Substitutions in a minibinder against a Blastomyces CFEM domain-containing protein

The target was an extracellular membrane protein of Blastomyces containing a CFEM domain.

Target sequence, possibly a single domain: MKVVPVALLALIGVTAGKESKKTPPDGVAGWDECAATLKCTSDWECQQTWSCWSLALYHDTDYCACGYTLNPTQCWCWTPNGHN

Starting binder: MEEVKELLKEMKERLEKDPEFVKELIKNGPFFKIEDPEKKEMAKKIMQAIFLLVEELNPNASNDEKDEKSLEVLKKLQKMSAKEIIEAIDKVLN

All structures and binding effects described here were computed, and none was measured.

(1) F32E/K33I/F51S was made in the starting binder, the initial lead. Binder Phe32 had grazed target Trp44, Lys33 had no persistent contact, and Phe51, in helix 3, had packed against target Gln48, Thr49, Trp50 and Trp53. Predicted association was strongly disfavored relative to the lead. The candidate could not be placed reliably on the target. Losing the central phenyl ring was a plausible cause, although the loop substitutions may have contributed.

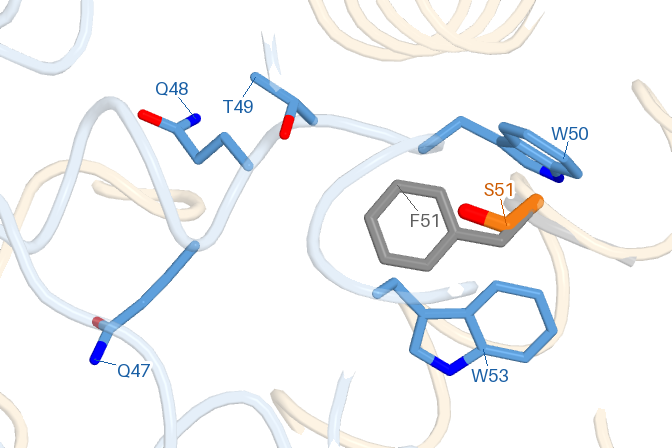
F51S, overlaid on the lead's pose, with target Gln47, Gln48, Thr49, Trp50 and Trp53 (old side chain gray, new orange, target residues blue). In every panel, a dashed line is a polar contact in that particular model; the discussion ignores those that don't recur across predictions.

(2) F51Y alone added a hydroxyl to the same ring, which lay against target Trp50, Trp53 and their neighbors. Against the current lead, it likely tied on binding and was not kept. The binder adopted a different pose, with Tyr51 packing only on target Trp50. Another aromatic residue thus appeared tolerable, though it did not reproduce the original fit.

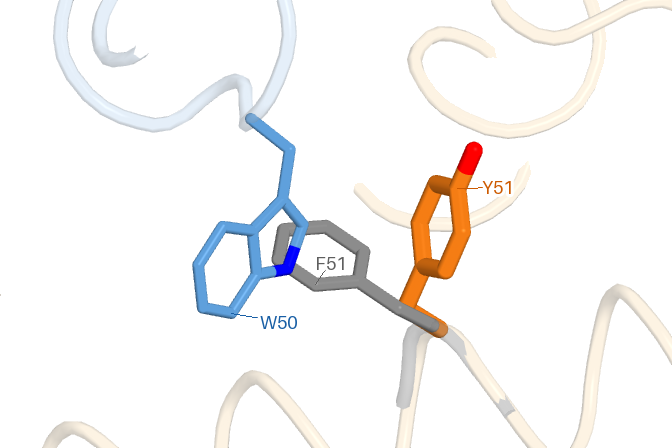
F51Y beside target Trp50, with the old binder overlaid on the new pose.

(3) K33T/L52V/K66R replaced the non-contacting binder Lys33, along with Leu52 and Lys66, which rested on target Trp53 and Trp50, respectively. The predicted outcome was essentially no change in affinity, and the lead stood. Val52 and Arg66 kept those partners, Thr33 remained uninvolved, and binder Pro30 came to pack on target Trp44. Conserving a hydrophobic residue at 52 and a long cation at 66 probably preserved the fit.

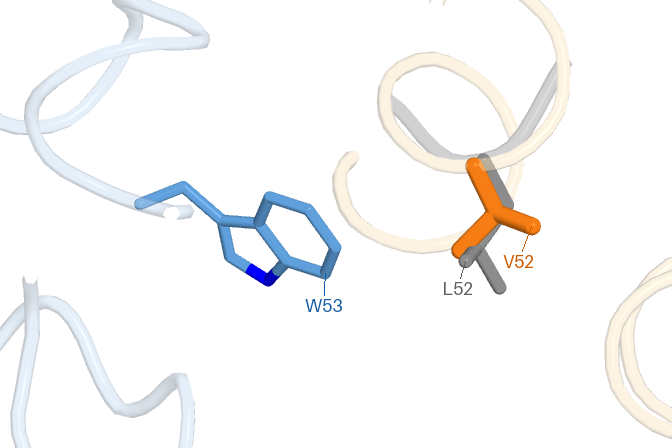
L52V with target Trp53.

(4) G29Y/D64Y put tyrosines at binder Gly29, a loop residue brushing target Trp44, and Asp64, a helix 4 residue brushing target Thr37. Modelled association was disfavored relative to the current lead. No dependable pose emerged. Either ring may have crowded the interface, or the loop may have needed glycine's flexibility.

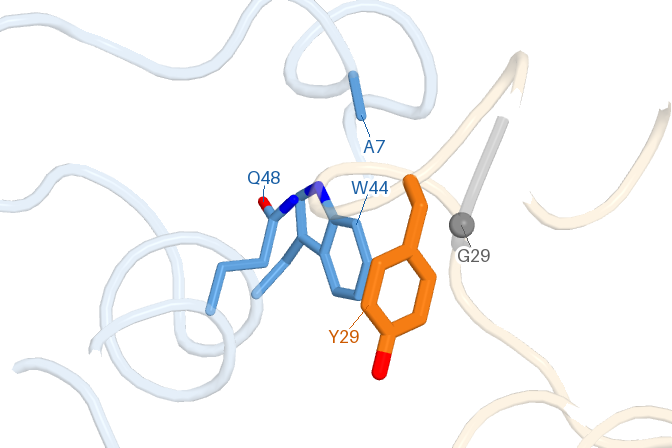
G29Y, overlaid on the lead's pose, with target Ala7, Trp44 and Gln48.

(5) F31V/S70Y altered binder Phe31 in the loop and Ser70 in helix 4, which only skimmed target Trp44 and Trp50, respectively. Against the current lead, it likely lost on binding by a wide margin. Its placement on the target was uncertain. Tyrosine may have been too large for position 70, or valine too short for 31, but the two effects were not separated.

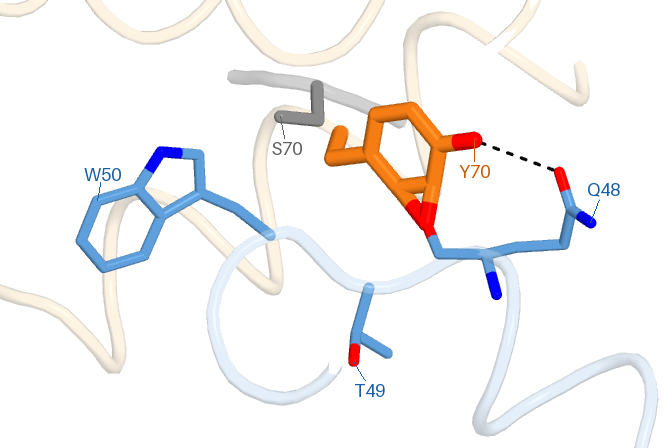
S70Y with target Gln48, Thr49 and Trp50.

(6) K66E reversed the charge of the helix 4 lysine that lay on target Trp50. The predicted outcome was a loss of affinity, and no reliable complex was obtained. A long cationic side chain can lie favorably across an electron-rich indole ring, which a shorter carboxylate cannot do as well. This would also account for the tolerance of arginine in candidate 3.

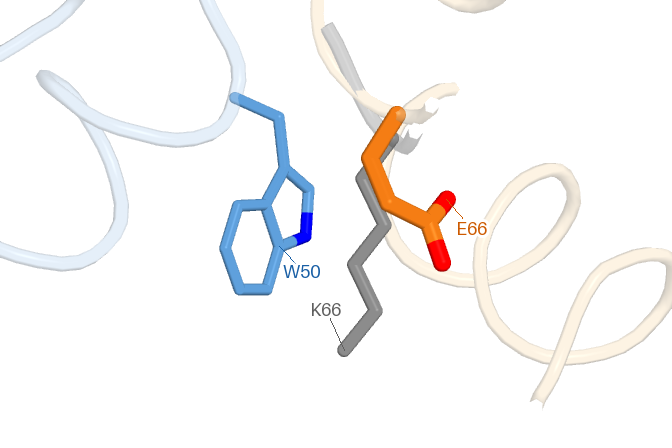
K66E with target Trp50.

(7) K27M/F51V combined a substitution at binder Lys27, a helix 2 residue without a lasting contact, with one at Phe51, which spanned target Gln48 to Trp50 and Trp53. Computed association was heavily disfavored relative to the current lead. The binding mode was unresolved. Valine probably could not cover the surface that the ring had occupied, although K27M was not tested separately.

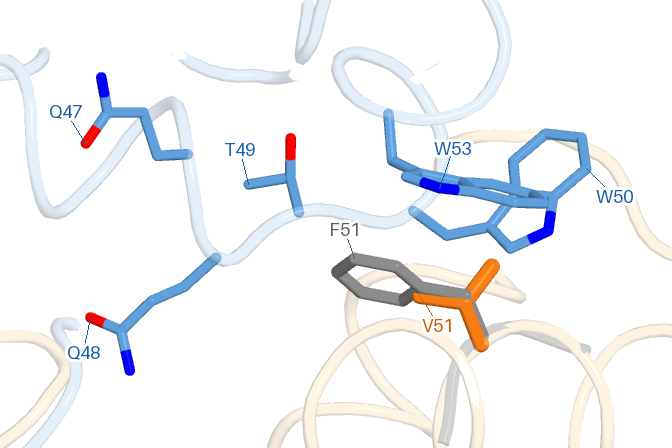
F51V, overlaid on the lead's pose, with target Gln47, Gln48, Thr49, Trp50 and Trp53.

(8) F32L removed a binder loop ring that only just reached target Trp44. Against the current lead, it likely tied on binding and was not adopted. Leu32 found no stable partner, but the pose shifted, and binder Pro30 packed on target Gln48 and formed a backbone hydrogen bond to Trp44. The ring seemed dispensable at this stage.

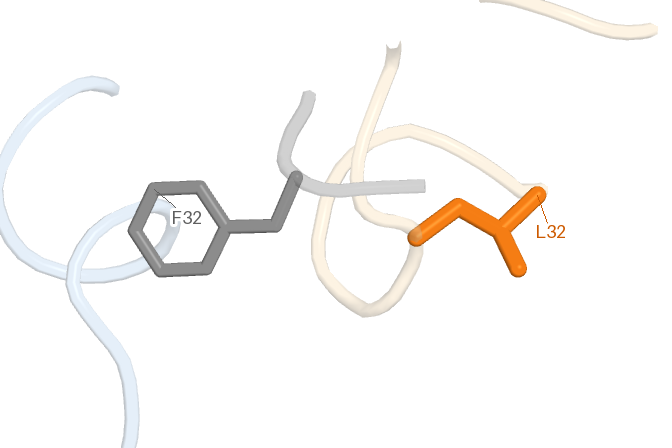
F32L, with the old binder overlaid on the new pose and no target residue near enough to draw.

(9) F31Y/K33E changed binder Phe31, marginally in contact with target Trp44, and Lys33, which had no consistent partner. The predicted outcome was a gain of affinity, and this candidate became the lead. Tyr31 packed on target Gln47 and binder Pro30 on target Trp44, while Glu33 formed no lasting contact. Closer seating of the loop may have helped, but neither substitution could be credited alone.

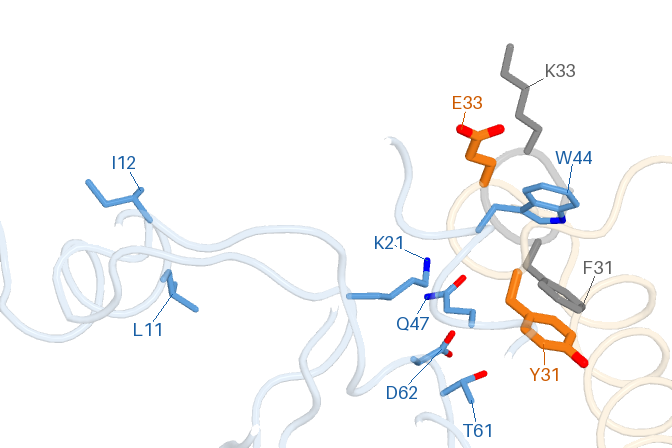
F31Y/K33E with nearby target residues, including Lys21, Trp44 and Gln47.

(10) M47L/K66W replaced binder Met47, in helix 3 against target Gln48, and Lys66, against target Trp50. Predicted association was strongly disfavored relative to the current lead. The candidate had no well-defined pose. Tryptophan removed the charge at 66 and added rigid bulk, consistent with a preference for a flexible cation, though branching at 47 may also have hurt.

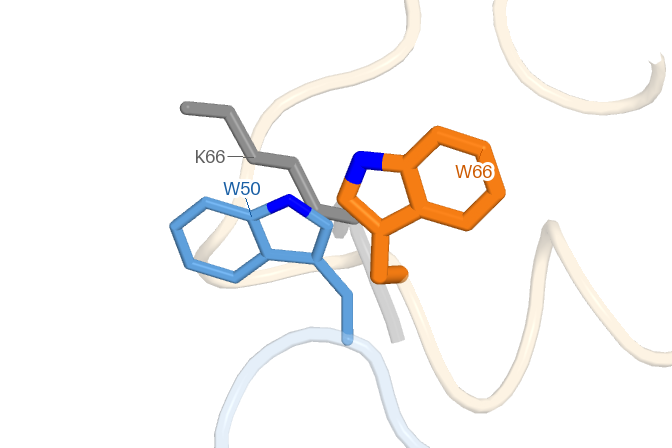
K66W, overlaid on the lead's pose, with target Trp50.

(11) F51L/D67T/S70V changed the central binder Phe51 and two helix 4 residues. Asp67 had hydrogen-bonded to target Ser51 and to the backbone of Trp50 and Ser51, and Ser70 had grazed target Gln48 and Trp50. Against the current lead, the candidate likely lost heavily on binding. It could not be positioned with confidence. Aromatic packing and the carboxylate were removed together, and either loss might have sufficed.

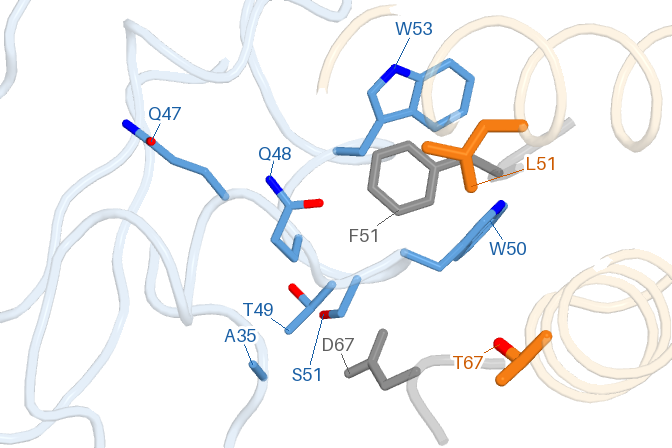
F51L/D67T with surrounding target residues, including Thr49, Trp50, Ser51 and Trp53.

(12) E20D/Y31M/K44R altered the non-contacting binder Glu20, Tyr31 on target Gln47, and Lys44, which formed salt bridges with target Asp60 and Asp62 but lay near the like-charged Lys22. The predicted outcome was a gain of affinity, making this the new lead. Met31 packed on target Trp44 and made a backbone hydrogen bond to Gln47, whereas Asp20 and Arg44 had no persistent partners. Binder Met47 reached target Trp44, and Ser70 hydrogen-bonded to the backbone of target Gln48 and Trp50. Binder Pro30 left Trp44, and Lys40 no longer sat near the like-charged target Lys21. The new packing and hydrogen bonds apparently outweighed the lost salt bridges, though no substitution was isolated.

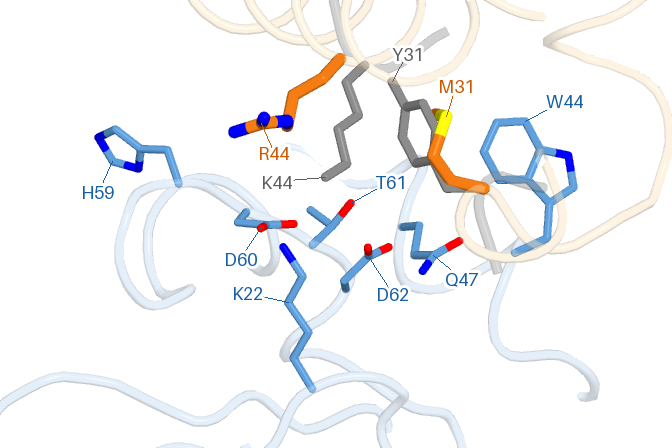
Y31M/K44R with nearby target residues, including Lys22, Trp44, Gln47, Asp60 and Asp62.

(13) G29F/F51L/D64Y affected binder Gly29 at the edge of target Trp44, Phe51 against target Trp50 and its neighbors, and Asp64, now packed on target Thr37. Modelled association was sharply disfavored relative to the current lead. No trustworthy pose was found. The candidate combined two features of earlier unfavorable ones, rings at 29 and 64 and a non-aromatic residue at 51, so the cause remained ambiguous.

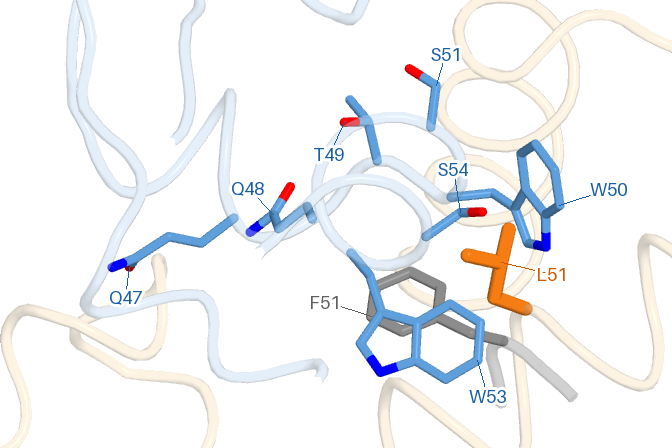
F51L, overlaid on the lead's pose, with nearby target residues, including Gln48, Thr49, Trp50 and Trp53.

(14) E55M replaced a helix 3 glutamate that packed on target Trp50. Against the current lead, it likely lost on binding by a large margin. Met55 still packed on Trp50, but the distant binder loop rearranged its contacts. Gly29 gained a backbone hydrogen bond to target Trp44 and Glu33 a salt bridge to target Lys21, while Met31 left Trp44 and Phe32 left target Lys21 and Asp43. These exchanges did not readily explain so large a drop.

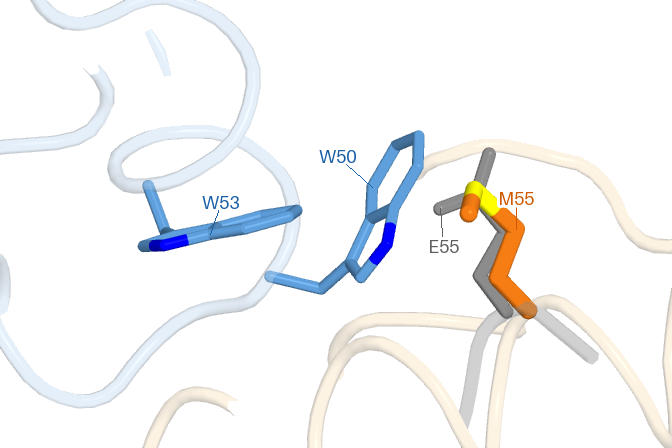
E55M with target Trp50 and Trp53.

(15) D67M replaced the binder aspartate that packed on target Thr49 and Ser51 and hydrogen-bonded to Ser51 and the Trp50–Ser51 backbone. The predicted outcome was a large loss of affinity, with no reliable pose. As a single substitution, it showed the importance of Asp67 directly. A short carboxylate is well suited to accepting hydrogen bonds from backbone amides and a serine hydroxyl, and methionine presumably left those groups unsatisfied.

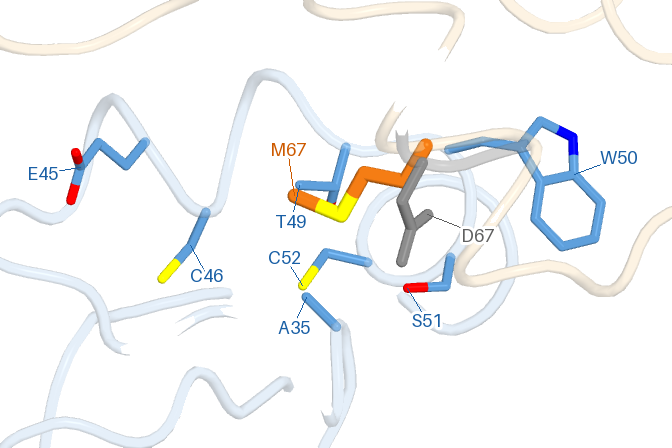
D67M, overlaid on the lead's pose, with nearby target residues, including Ala35, Thr49, Trp50 and Ser51.

(16) L25F enlarged a helix 2 residue that had no sustained contact with the target. Predicted association was favored over the current lead, which this candidate replaced. Phe25 packed on target Trp44, binder Pro30 returned to that same residue, and Met31 added packing on target Gln47. The longer, flat side chain probably bridged a gap that leucine could not, extending the hydrophobic enclosure of the indole.

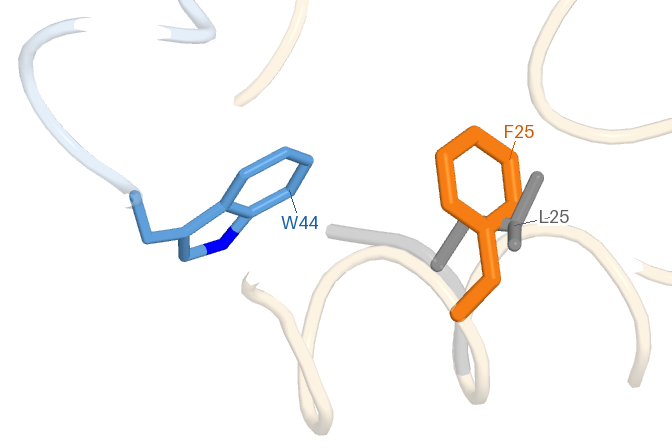
L25F with target Trp44.

(17) P30A/F32W/M47L changed binder Pro30 on target Trp44, Phe32 on target Lys21, and Met47 on target Trp44 and Gln48. Against the current lead, it likely lost on binding. Ala30 and Leu47 still reached Trp44, but Leu47 lost Gln48, Trp32 had no stable partner, and Met31 no longer packed on target Gln47. Binder Arg44 formed salt bridges with target Asp60 and Asp62 while approaching the like-charged Lys22. These ion pairs apparently did not offset the thinner packing.

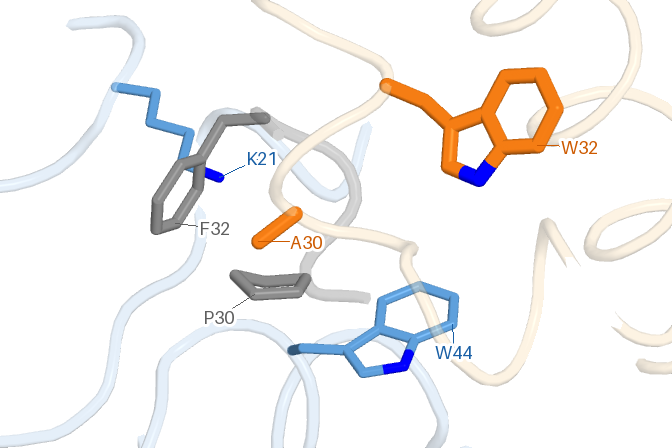
F32W/P30A with target Lys21 and Trp44, the old binder being overlaid on the new pose.

(18) K40I/Q48R/N63S replaced binder Lys40, salt-bridged to target Asp62, Gln48, at the fringe of target Trp53, and Asn63, packed on target Trp50. The predicted outcome was a loss of affinity. Ile40 had no lasting contact, Arg48 remained marginal, and Ser63 only brushed target Trp50 and Ser51. Binder Leu52, Asp64 and Asp67 lost their packing on target Trp53, Thr37 and Ala35, respectively. Binder Glu55 gained a hydrogen bond to target Trp50, and Arg44 paired with target Asp62, close to Lys22. Looser packing probably dominated, though no one substitution could be blamed.

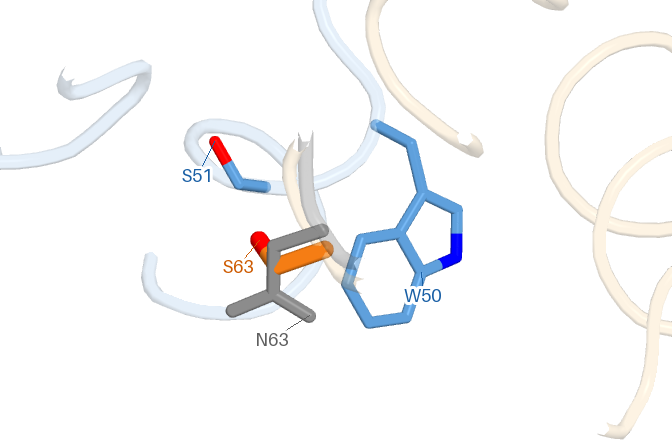
N63S with target Trp50 and Ser51.

Candidate 16 was the best design overall, carrying E20D/L25F/F31M/K33E/K44R relative to the start. Its predicted binding was far better than that of the starting binder, and its interface was modelled with confidence.

Final binder: MEEVKELLKEMKERLEKDPDFVKEFIKNGPMFEIEDPEKKEMARKIMQAIFLLVEELNPNASNDEKDEKSLEVLKKLQKMSAKEIIEAIDKVLN

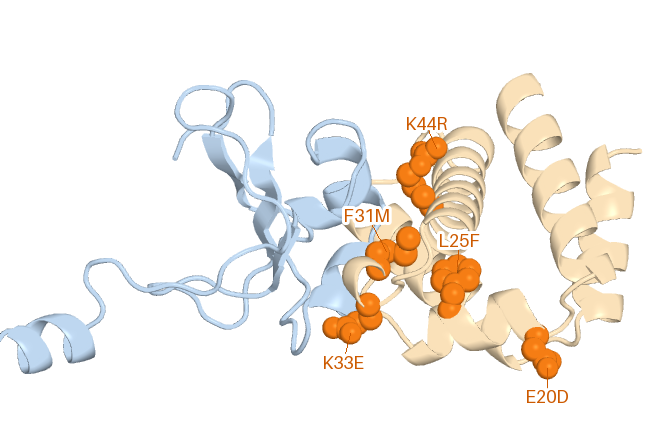
The final complex, with the target pale blue, the binder pale orange and side chains differing from the start as orange spheres.

The predictions favored a binder that covered target Trp44, Trp50 and Trp53 while hydrogen-bonding to the backbone from Gln48 to Ser51. At the center, they favored an aromatic residue at binder position 51 and aspartate at 67, with a small hydroxyl side chain at 70 supplying further hydrogen bonds. Target Trp50 was best flanked by binder Glu55, Asn63 and a long cation at 66, and target Trp53 was met by an aliphatic residue at 52. Around target Trp44, the favored arrangement was a hydrophobic cluster of binder Phe25, Pro30, Met31 and Met47. Binder Leu71 and Leu74 added packing on target Gln48, and Lys40 paired with target Asp62, whereas salt bridges from binder position 44 appeared dispensable.

The clearest substitutions to avoid, each unfavorable in prediction on its own, were methionine at binder position 55 or 67 and glutamate at 66. Non-aromatic residues at 51, leucine at 47 and bulky rings at 29, 64, 66 or 70 were also disfavored, but were seen only in combination with other substitutions.